Designing a minibinder against a HAD superfamily acid phosphatase

The target is an acid phosphatase of the HAD superfamily, subfamily IIIB, from Burkholderiaceae; the chain shown may be one domain of the protein. The site is made largely of loops, with a few helical segments, and mixes acidic, basic and aromatic side chains with backbone groups available for hydrogen bonding.

Target sequence: MKVIFLDIDGVLNSRRTCIAHNGYPHGFTPDQMKMFDHAAIGLVRDVCRGSGAVIVLSSSWRTLHAAEEVAEALDLPVIDRTPSLAGNRGQEIAAWLAEHPSVQVYAIVDDNSDMLESQRAHFVQTSEEEGLSYSDYVAIKRILNGEDAGHSRKALFWEEA

The binder is a helical protein of 82 residues. Its third helix lies across the site, with further contacts from the first and fourth.

Starting binder sequence: MSIEEYFEEIEKLLEKIKEEKKEGNEKKVKEFFEKLLKVVVEALEVRDLTDEEISQVQYFARKALDNVDEELGKEAKEILFN

Predicted starting complex, target first:
Amino acid sequence: MKVIFLDIDGVLNSRRTCIAHNGYPHGFTPDQMKMFDHAAIGLVRDVCRGSGAVIVLSSSWRTLHAAEEVAEALDLPVIDRTPSLAGNRGQEIAAWLAEHPSVQVYAIVDDNSDMLESQRAHFVQTSEEEGLSYSDYVAIKRILNGEDAGHSRKALFWEEA
Amino acid sequence: MSIEEYFEEIEKLLEKIKEEKKEGNEKKVKEFFEKLLKVVVEALEVRDLTDEEISQVQYFARKALDNVDEELGKEAKEILFN
């Protein structure tokens, strides 16, 4: 299967959507839903439909909301969430992958650079100011087609444990 | 203390958490995270906060949760989001 490890803050919301909507969303009531970046959500949805990829939440939202709640609210194929570990987000993603050997290809979408060196080619770093861009969406599609199309700015990469 | 001063303090603590996490200093990560939680609670008690200011504090709290394990994060969630 193909997987997107998806963050929410700085991906499906951003500094610019916060300015535009007078805040960041923190839930899924109608007023909260207005604060998401629906263009970004639409791009993620299009990638999932076109590639058959499913989503695993890597966001702190995964500790506040069930995967099923996020899936229903955003109309995205969210199937699971990474474990919460003391280490870095890359280690949490690696732990999930170790228990799911059927994953053929994956992408990581996150505005923070807290990933493992082995994940560099899979990592699409968004801008926390703008959220998921069209170029980020193109990179995700290429990664899910088996290309080393990751990009990051000042990525902090950690050694494998 | 003004809400802007709270934002500065929260951002400073968040950067300290990230720095100590990078260096593997779990005790200091916990210490700074607990300080951050106290500052967040105080910031949410500031009078006449706008919805944007509240959402910014909550956003910082979620960013801080990215840096702690499930056990420490569970305690914080009950304080921050109940």

Every structure here, and every rise, fall or lack of change in binding, is a computational estimate and not a measurement. Each step alters the working design, the best binder found up to that point. Changed residues always belong to the binder.

1. The first step is Glu52Phe + Leu65Met, both in the third helix. Glu52 rests against target Asn22, while Leu65 only grazes target Ser60 and Thr63. Put simply, the pair is predicted to make this binder stick to the target more tightly, and both changes enter the working design. Phe52 keeps the Asn22 contact and also reaches target Cys18, whereas Met65 remains marginal, now brushing target Leu64 too. Binder Asp66 ends up near the like charge of target Asp7. The broad, nonpolar ring plausibly covers its patch better than a carboxylate does, but neither change is tested alone, so the credit cannot be divided.

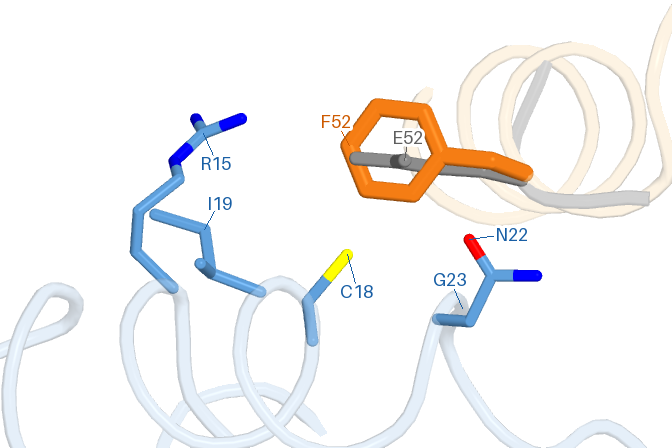
Glu52Phe beside target Cys18, Ile19 and Asn22, with the old side chain in gray, the new one in orange and target residues in blue. Each close-up shows one of several predicted models, with close polar atoms joined by dashes; only those that persist from model to model count as bonds in the text.

2. Glu23Lys reverses a charge in the first helix, where the glutamate has no lasting contact with the target. On this prediction, the change would make binding essentially no different, and the working design keeps Glu23. The lysine finds no partner either. Hydrogen bonds appear elsewhere, from binder Tyr59 to target Glu128 and from binder Asp66 to target Ser60, without a net benefit. The position probably lies too far from the target for its charge to matter.

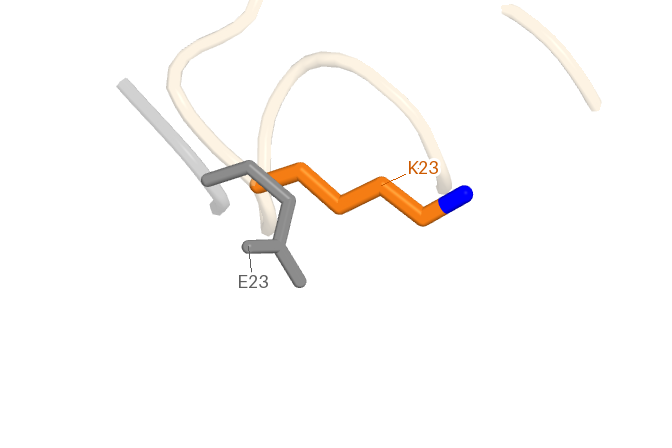
Glu23Lys, with no target residue near enough to be drawn.

3. Arg62Tyr alters the middle of the third helix. The arginine forms a salt bridge with target Asp9, hydrogen-bonds to the backbone of Pro25 and lies against Trp61 and Leu64, while its own backbone bonds to target Ser60. The Arg62Tyr variant loses predicted affinity and is set aside. Tyrosine preserves the contacts with Ser60, Trp61 and Leu64, and it both touches target His26 and bonds to its backbone. The links to Asp9 and Pro25 are gone, however, and the neutral ring seems to replace them only in part.

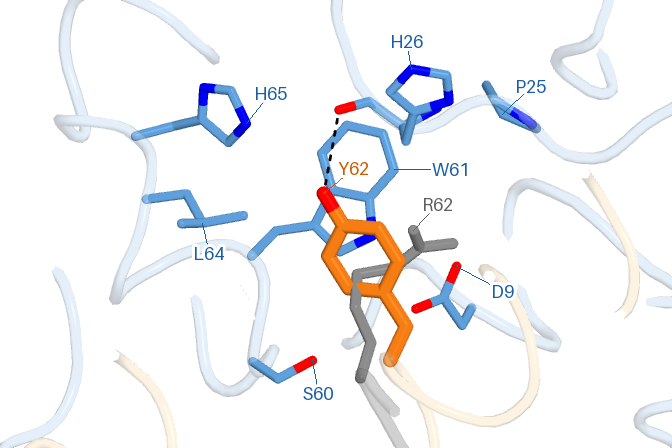
Arg62Tyr among target Asp9, Pro25, His26, Ser60, Trp61 and Leu64.

4. Gln56Glu replaces a third-helix amide that leans on target Tyr24. If we introduce this change, what we see in the model is tighter binding, so Glu56 joins the working design. The glutamate still touches Tyr24 and now forms a salt bridge with target Arg15. Because the two side chains are nearly the same shape, the likely explanation is that a charge pair has been added without disturbing the fit.

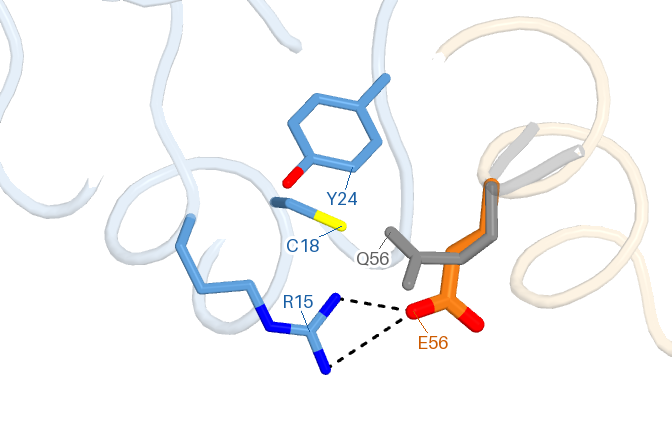
Gln56Glu near target Arg15, Cys18 and Tyr24.

5. Ser55Met changes the neighboring position. The serine sits against target Gly23 and Tyr24 and hydrogen-bonds to the Tyr24 backbone. Put simply, methionine is expected to make this binder stick far less tightly, and Ser55 stays. The variant cannot be placed on the target with confidence, so it has no reliable contacts to describe. A reasonable inference is that this close approach to the target's main chain leaves little room for a long side chain, particularly one lacking serine's hydroxyl.

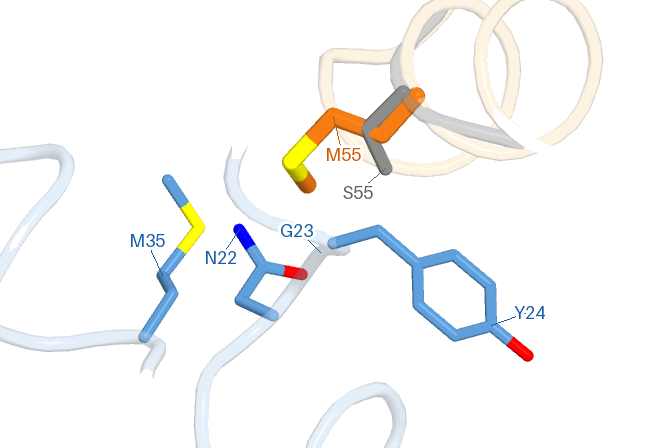
Ser55Met, with the variant laid onto the earlier design's pose, beside target Asn22, Gly23, Tyr24 and Met35.

6. Glu26Gln removes a charge from the second helix, where the glutamate touches target Ala86. On this prediction, the change would make binding stronger, and it is carried forward. Gln26 keeps the contact and adds a hydrogen bond to the Ala86 backbone. In addition, binder Met65 settles against target Thr63, and binder Glu70 makes a main-chain hydrogen bond with the main chain of target Ser84. An amide can donate a hydrogen bond where a carboxylate cannot, which may make it the better partner for this loop.

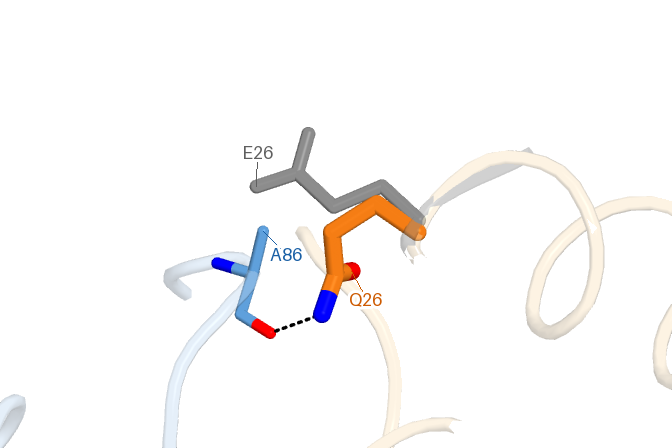
Glu26Gln next to target Ala86.

7. Val68Lys lies in the loop after the third helix, where valine makes only glancing contact with target Ser84 and Leu85. The Val68Lys variant suffers a large loss of predicted affinity and is not kept. The lysine forms a salt bridge with target Glu92 but also comes close to the target's positively charged Arg62 and Arg89. Binder Gln26 loses its hold on Ala86, and binder Tyr59 loses the bond to Glu128 that it makes in the working design. Repulsion and the disturbance of existing contacts probably outweigh the new charge pair.

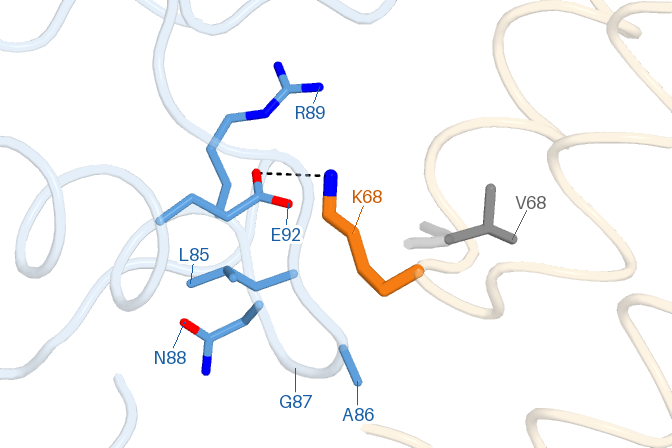
Val68Lys near target Leu85, Ala86, Arg89 and Glu92.

8. Lys77Tyr is in the fourth helix, where the lysine lies against target Leu64. If we introduce tyrosine, what we see is much looser computed binding, and Lys77 is retained. The ring still meets Leu64, and binder Phe81 gains contact with target His26. Along the third helix, though, Ser55 no longer rests on target Tyr24, Gln58 leaves His26 and Tyr59 loses its bond to Glu128. The stiff ring may unsettle the binder's seating, although the local contacts do not explain so large a drop.

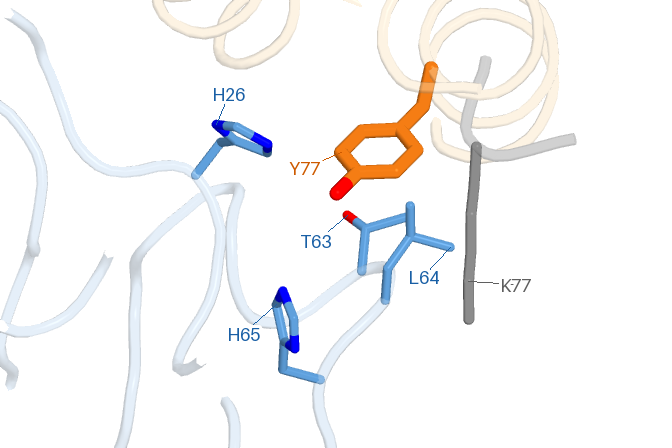
Lys77Tyr near target His26, Thr63, Leu64 and His65.

9. Tyr59Val shortens a third-helix residue that touches target Asp9 and Tyr24 and hydrogen-bonds to Glu128. Put simply, the change is predicted to make this binder stick far less tightly, so the working design keeps Tyr59. Valine reaches only Tyr24, and binder Glu56, Gln58 and Met65 also give up contacts. The site appears to need the length of tyrosine and its polar tip, neither of which a short, branched side chain supplies.

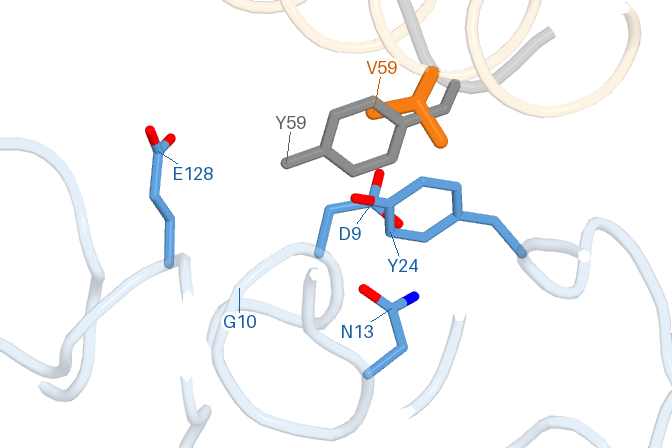
Tyr59Val among target Asp9, Asn13, Tyr24 and Glu128.

10. Val68Arg returns to the loop valine that skims target Ser84 and Leu85. On this prediction, the change would make binding much weaker, and Val68 stays. Arginine pairs with target Glu92 and hydrogen-bonds to the Leu85 backbone, but the whole binder shifts on the target. Binder Lys18 gains a salt bridge with target Glu128, while the Gln26 contacts with Ala86 and the Tyr59 bond to Glu128 disappear, just as with lysine. A long, positive side chain here seems to reach Glu92 only at the expense of more useful interactions.

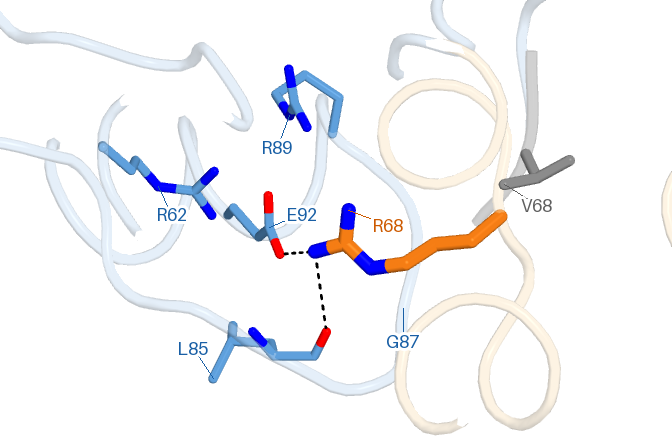
Val68Arg, with the old binder laid onto the new pose, near target Arg62, Leu85, Arg89 and Glu92.

11. Gln58Leu concerns a third-helix glutamine that rests on target His26 without hydrogen-bonding to it. The Gln58Leu variant gains predicted affinity and becomes the working design. Leucine touches the same histidine and adds no partners, so the contacts alone do not account for the gain. A nonpolar side chain may cover the ring at a lower cost in displaced water than an unpaired amide, and leucine is also a good helix former.

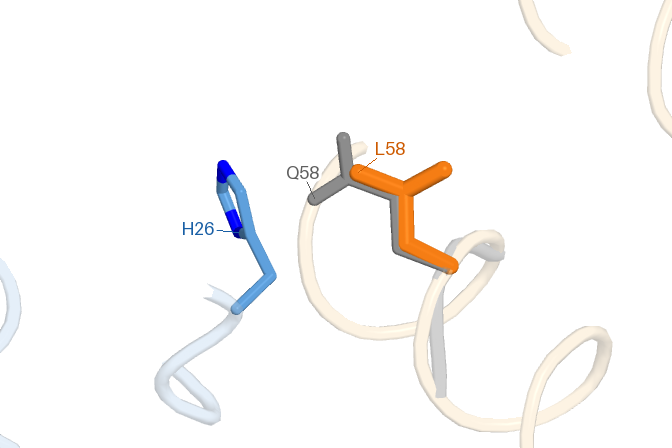
Gln58Leu beside target His26.

12. Lys21Ile + Asp69Leu exchanges two charged residues for hydrophobic ones. Lys21, in the first helix, forms a salt bridge with target Asp114 and touches Trp158; Asp69, in the loop after the third helix, lies against target Leu85 and Ala86. If we introduce the pair, the model points to far looser binding, and neither change is kept. No dependable arrangement of the complex emerges. Isoleucine cannot preserve the salt bridge, and leucine may reshape the loop, but either change or both could be responsible.

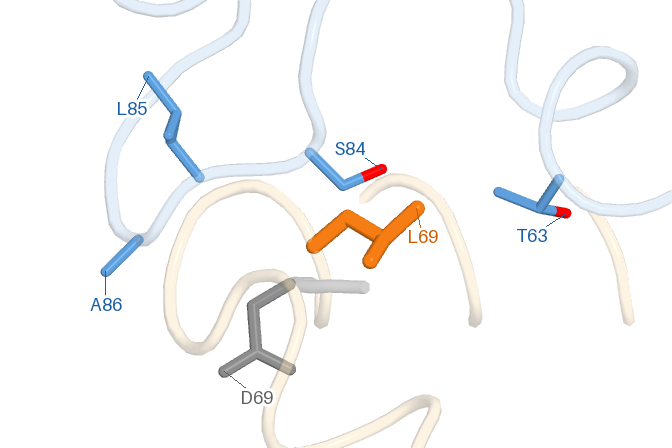
Asp69Leu near target Thr63, Ser84, Leu85 and Ala86.

13. Arg62Lys keeps the charge of the binder arginine, which now touches target His26 as well as Asp9, Pro25, Ser60, Trp61 and Leu64. Put simply, lysine is expected to make this binder stick less tightly, and arginine remains. Lys62 retains all these partners, including the Asp9 salt bridge, and even adds a hydrogen bond to His26, so the contacts do not reveal the cause. Arginine's flat guanidinium group may fill the space and orient its bonds better. Charge alone appears insufficient.

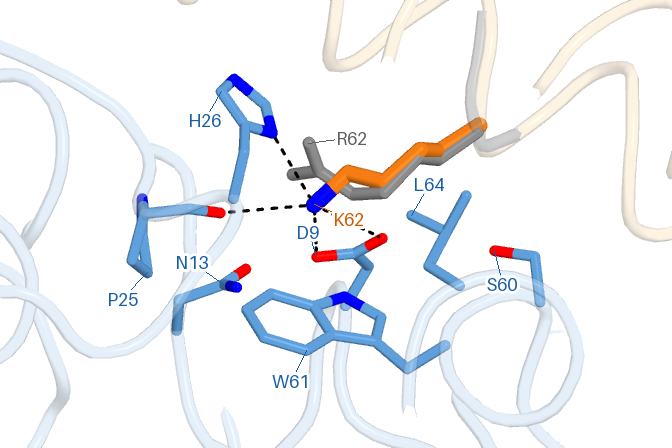
Arg62Lys among target Asp9, Pro25, His26, Ser60, Trp61 and Leu64.

14. Tyr59Ile + Lys77Ile replaces the tyrosine that spans target Asp9, Tyr24 and Glu128, together with the lysine beside target Leu64. On this prediction, the pair would make binding much weaker, and the working design is unchanged. Ile59 touches Asp9 and Tyr24 but cannot bond to Glu128, while Ile77 meets Thr63 and Leu64. Binder Ser55 and Glu56 both lose packing against Tyr24. The result agrees with the earlier replacements at both positions, though it does not separate their effects.

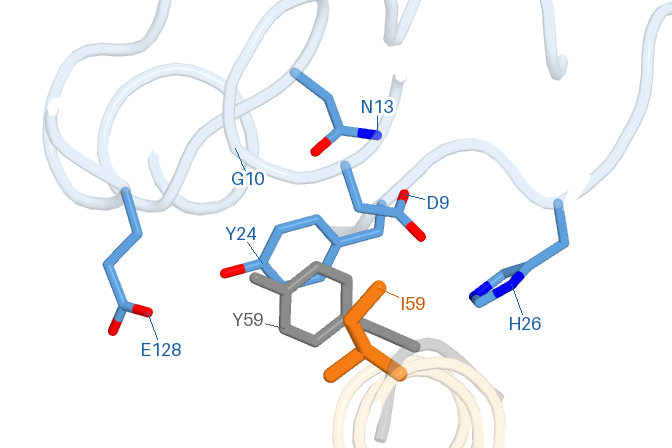
Tyr59Ile among target Asp9, Tyr24, His26 and Glu128.

15. Arg62Leu puts a purely nonpolar side chain in place of the binder arginine that bonds to target Asp9 and Pro25. The Arg62Leu variant loses a great deal of predicted affinity and is discarded. Leucine still lies against target His26, Trp61 and Leu64 and keeps the backbone bond to Ser60, but Asp9 and Pro25 are released, and binder Met65 and Glu70 lose their contacts. Tyrosine and lysine, which each offer some side-chain hydrogen bonding, cost less, suggesting that this position needs polar bonds as well as bulk.

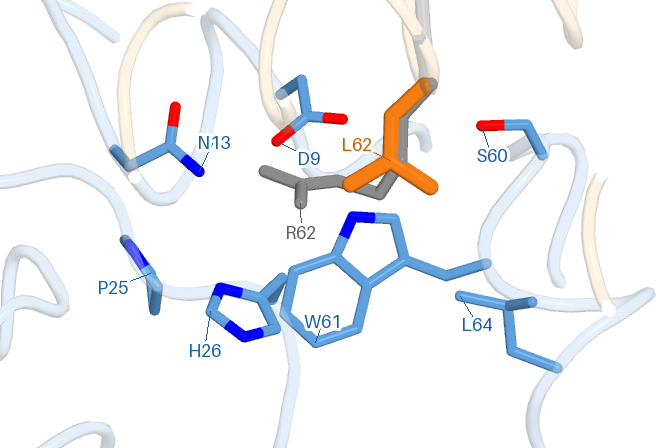
Arg62Leu among target Asp9, Pro25, His26, Ser60, Trp61 and Leu64.

The best design overall is the one from step 11, carrying Glu26Gln + Glu52Phe + Gln56Glu + Gln58Leu + Leu65Met. It is predicted to bind far better than the starting design, and its interface is modelled with confidence.

Final binder sequence: MSIEEYFEEIEKLLEKIKEEKKEGNQKKVKEFFEKLLKVVVEALEVRDLTDFEISEVLYFARKAMDNVDEELGKEAKEILFN

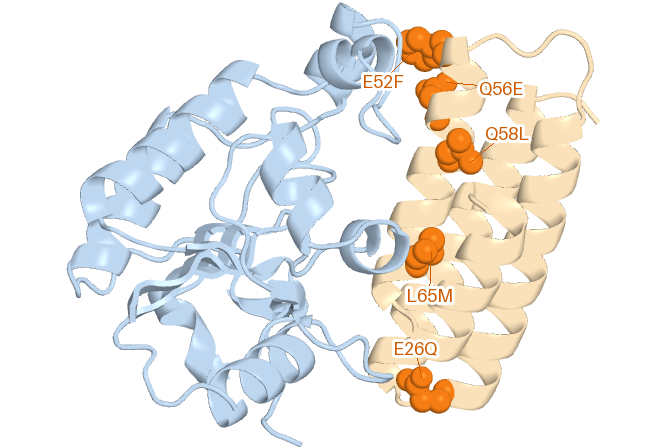
The whole final complex, with the target in pale blue, the binder in pale orange and side chains that differ from the start as orange spheres.

For this target, the predictions favor a binder anchored by its third helix. They call for a small hydroxyl side chain at position 55 against the target's Tyr24 backbone, tyrosine at 59 reaching target Glu128, and arginine at 62 joining target Asp9 and Pro25. Around this core they prefer an acid at 56 facing target Arg15, leucine at 58 over target His26, and an amide at 26 for the target's Ala86 backbone. Phe52 and Met65 are favored as a pair. Binder Lys63 and Asp66 form salt bridges with target Asp111 and Arg89, but their worth is untested.

The predictions argue against a long side chain at 55, a short aliphatic one at 59, even a conservative replacement at 62, a long positive residue at 68, tyrosine at 77, and making 21 and 69 hydrophobic together. A new salt bridge is favored where it leaves the surrounding contacts intact, as at 56, and not where it displaces them, as at 68.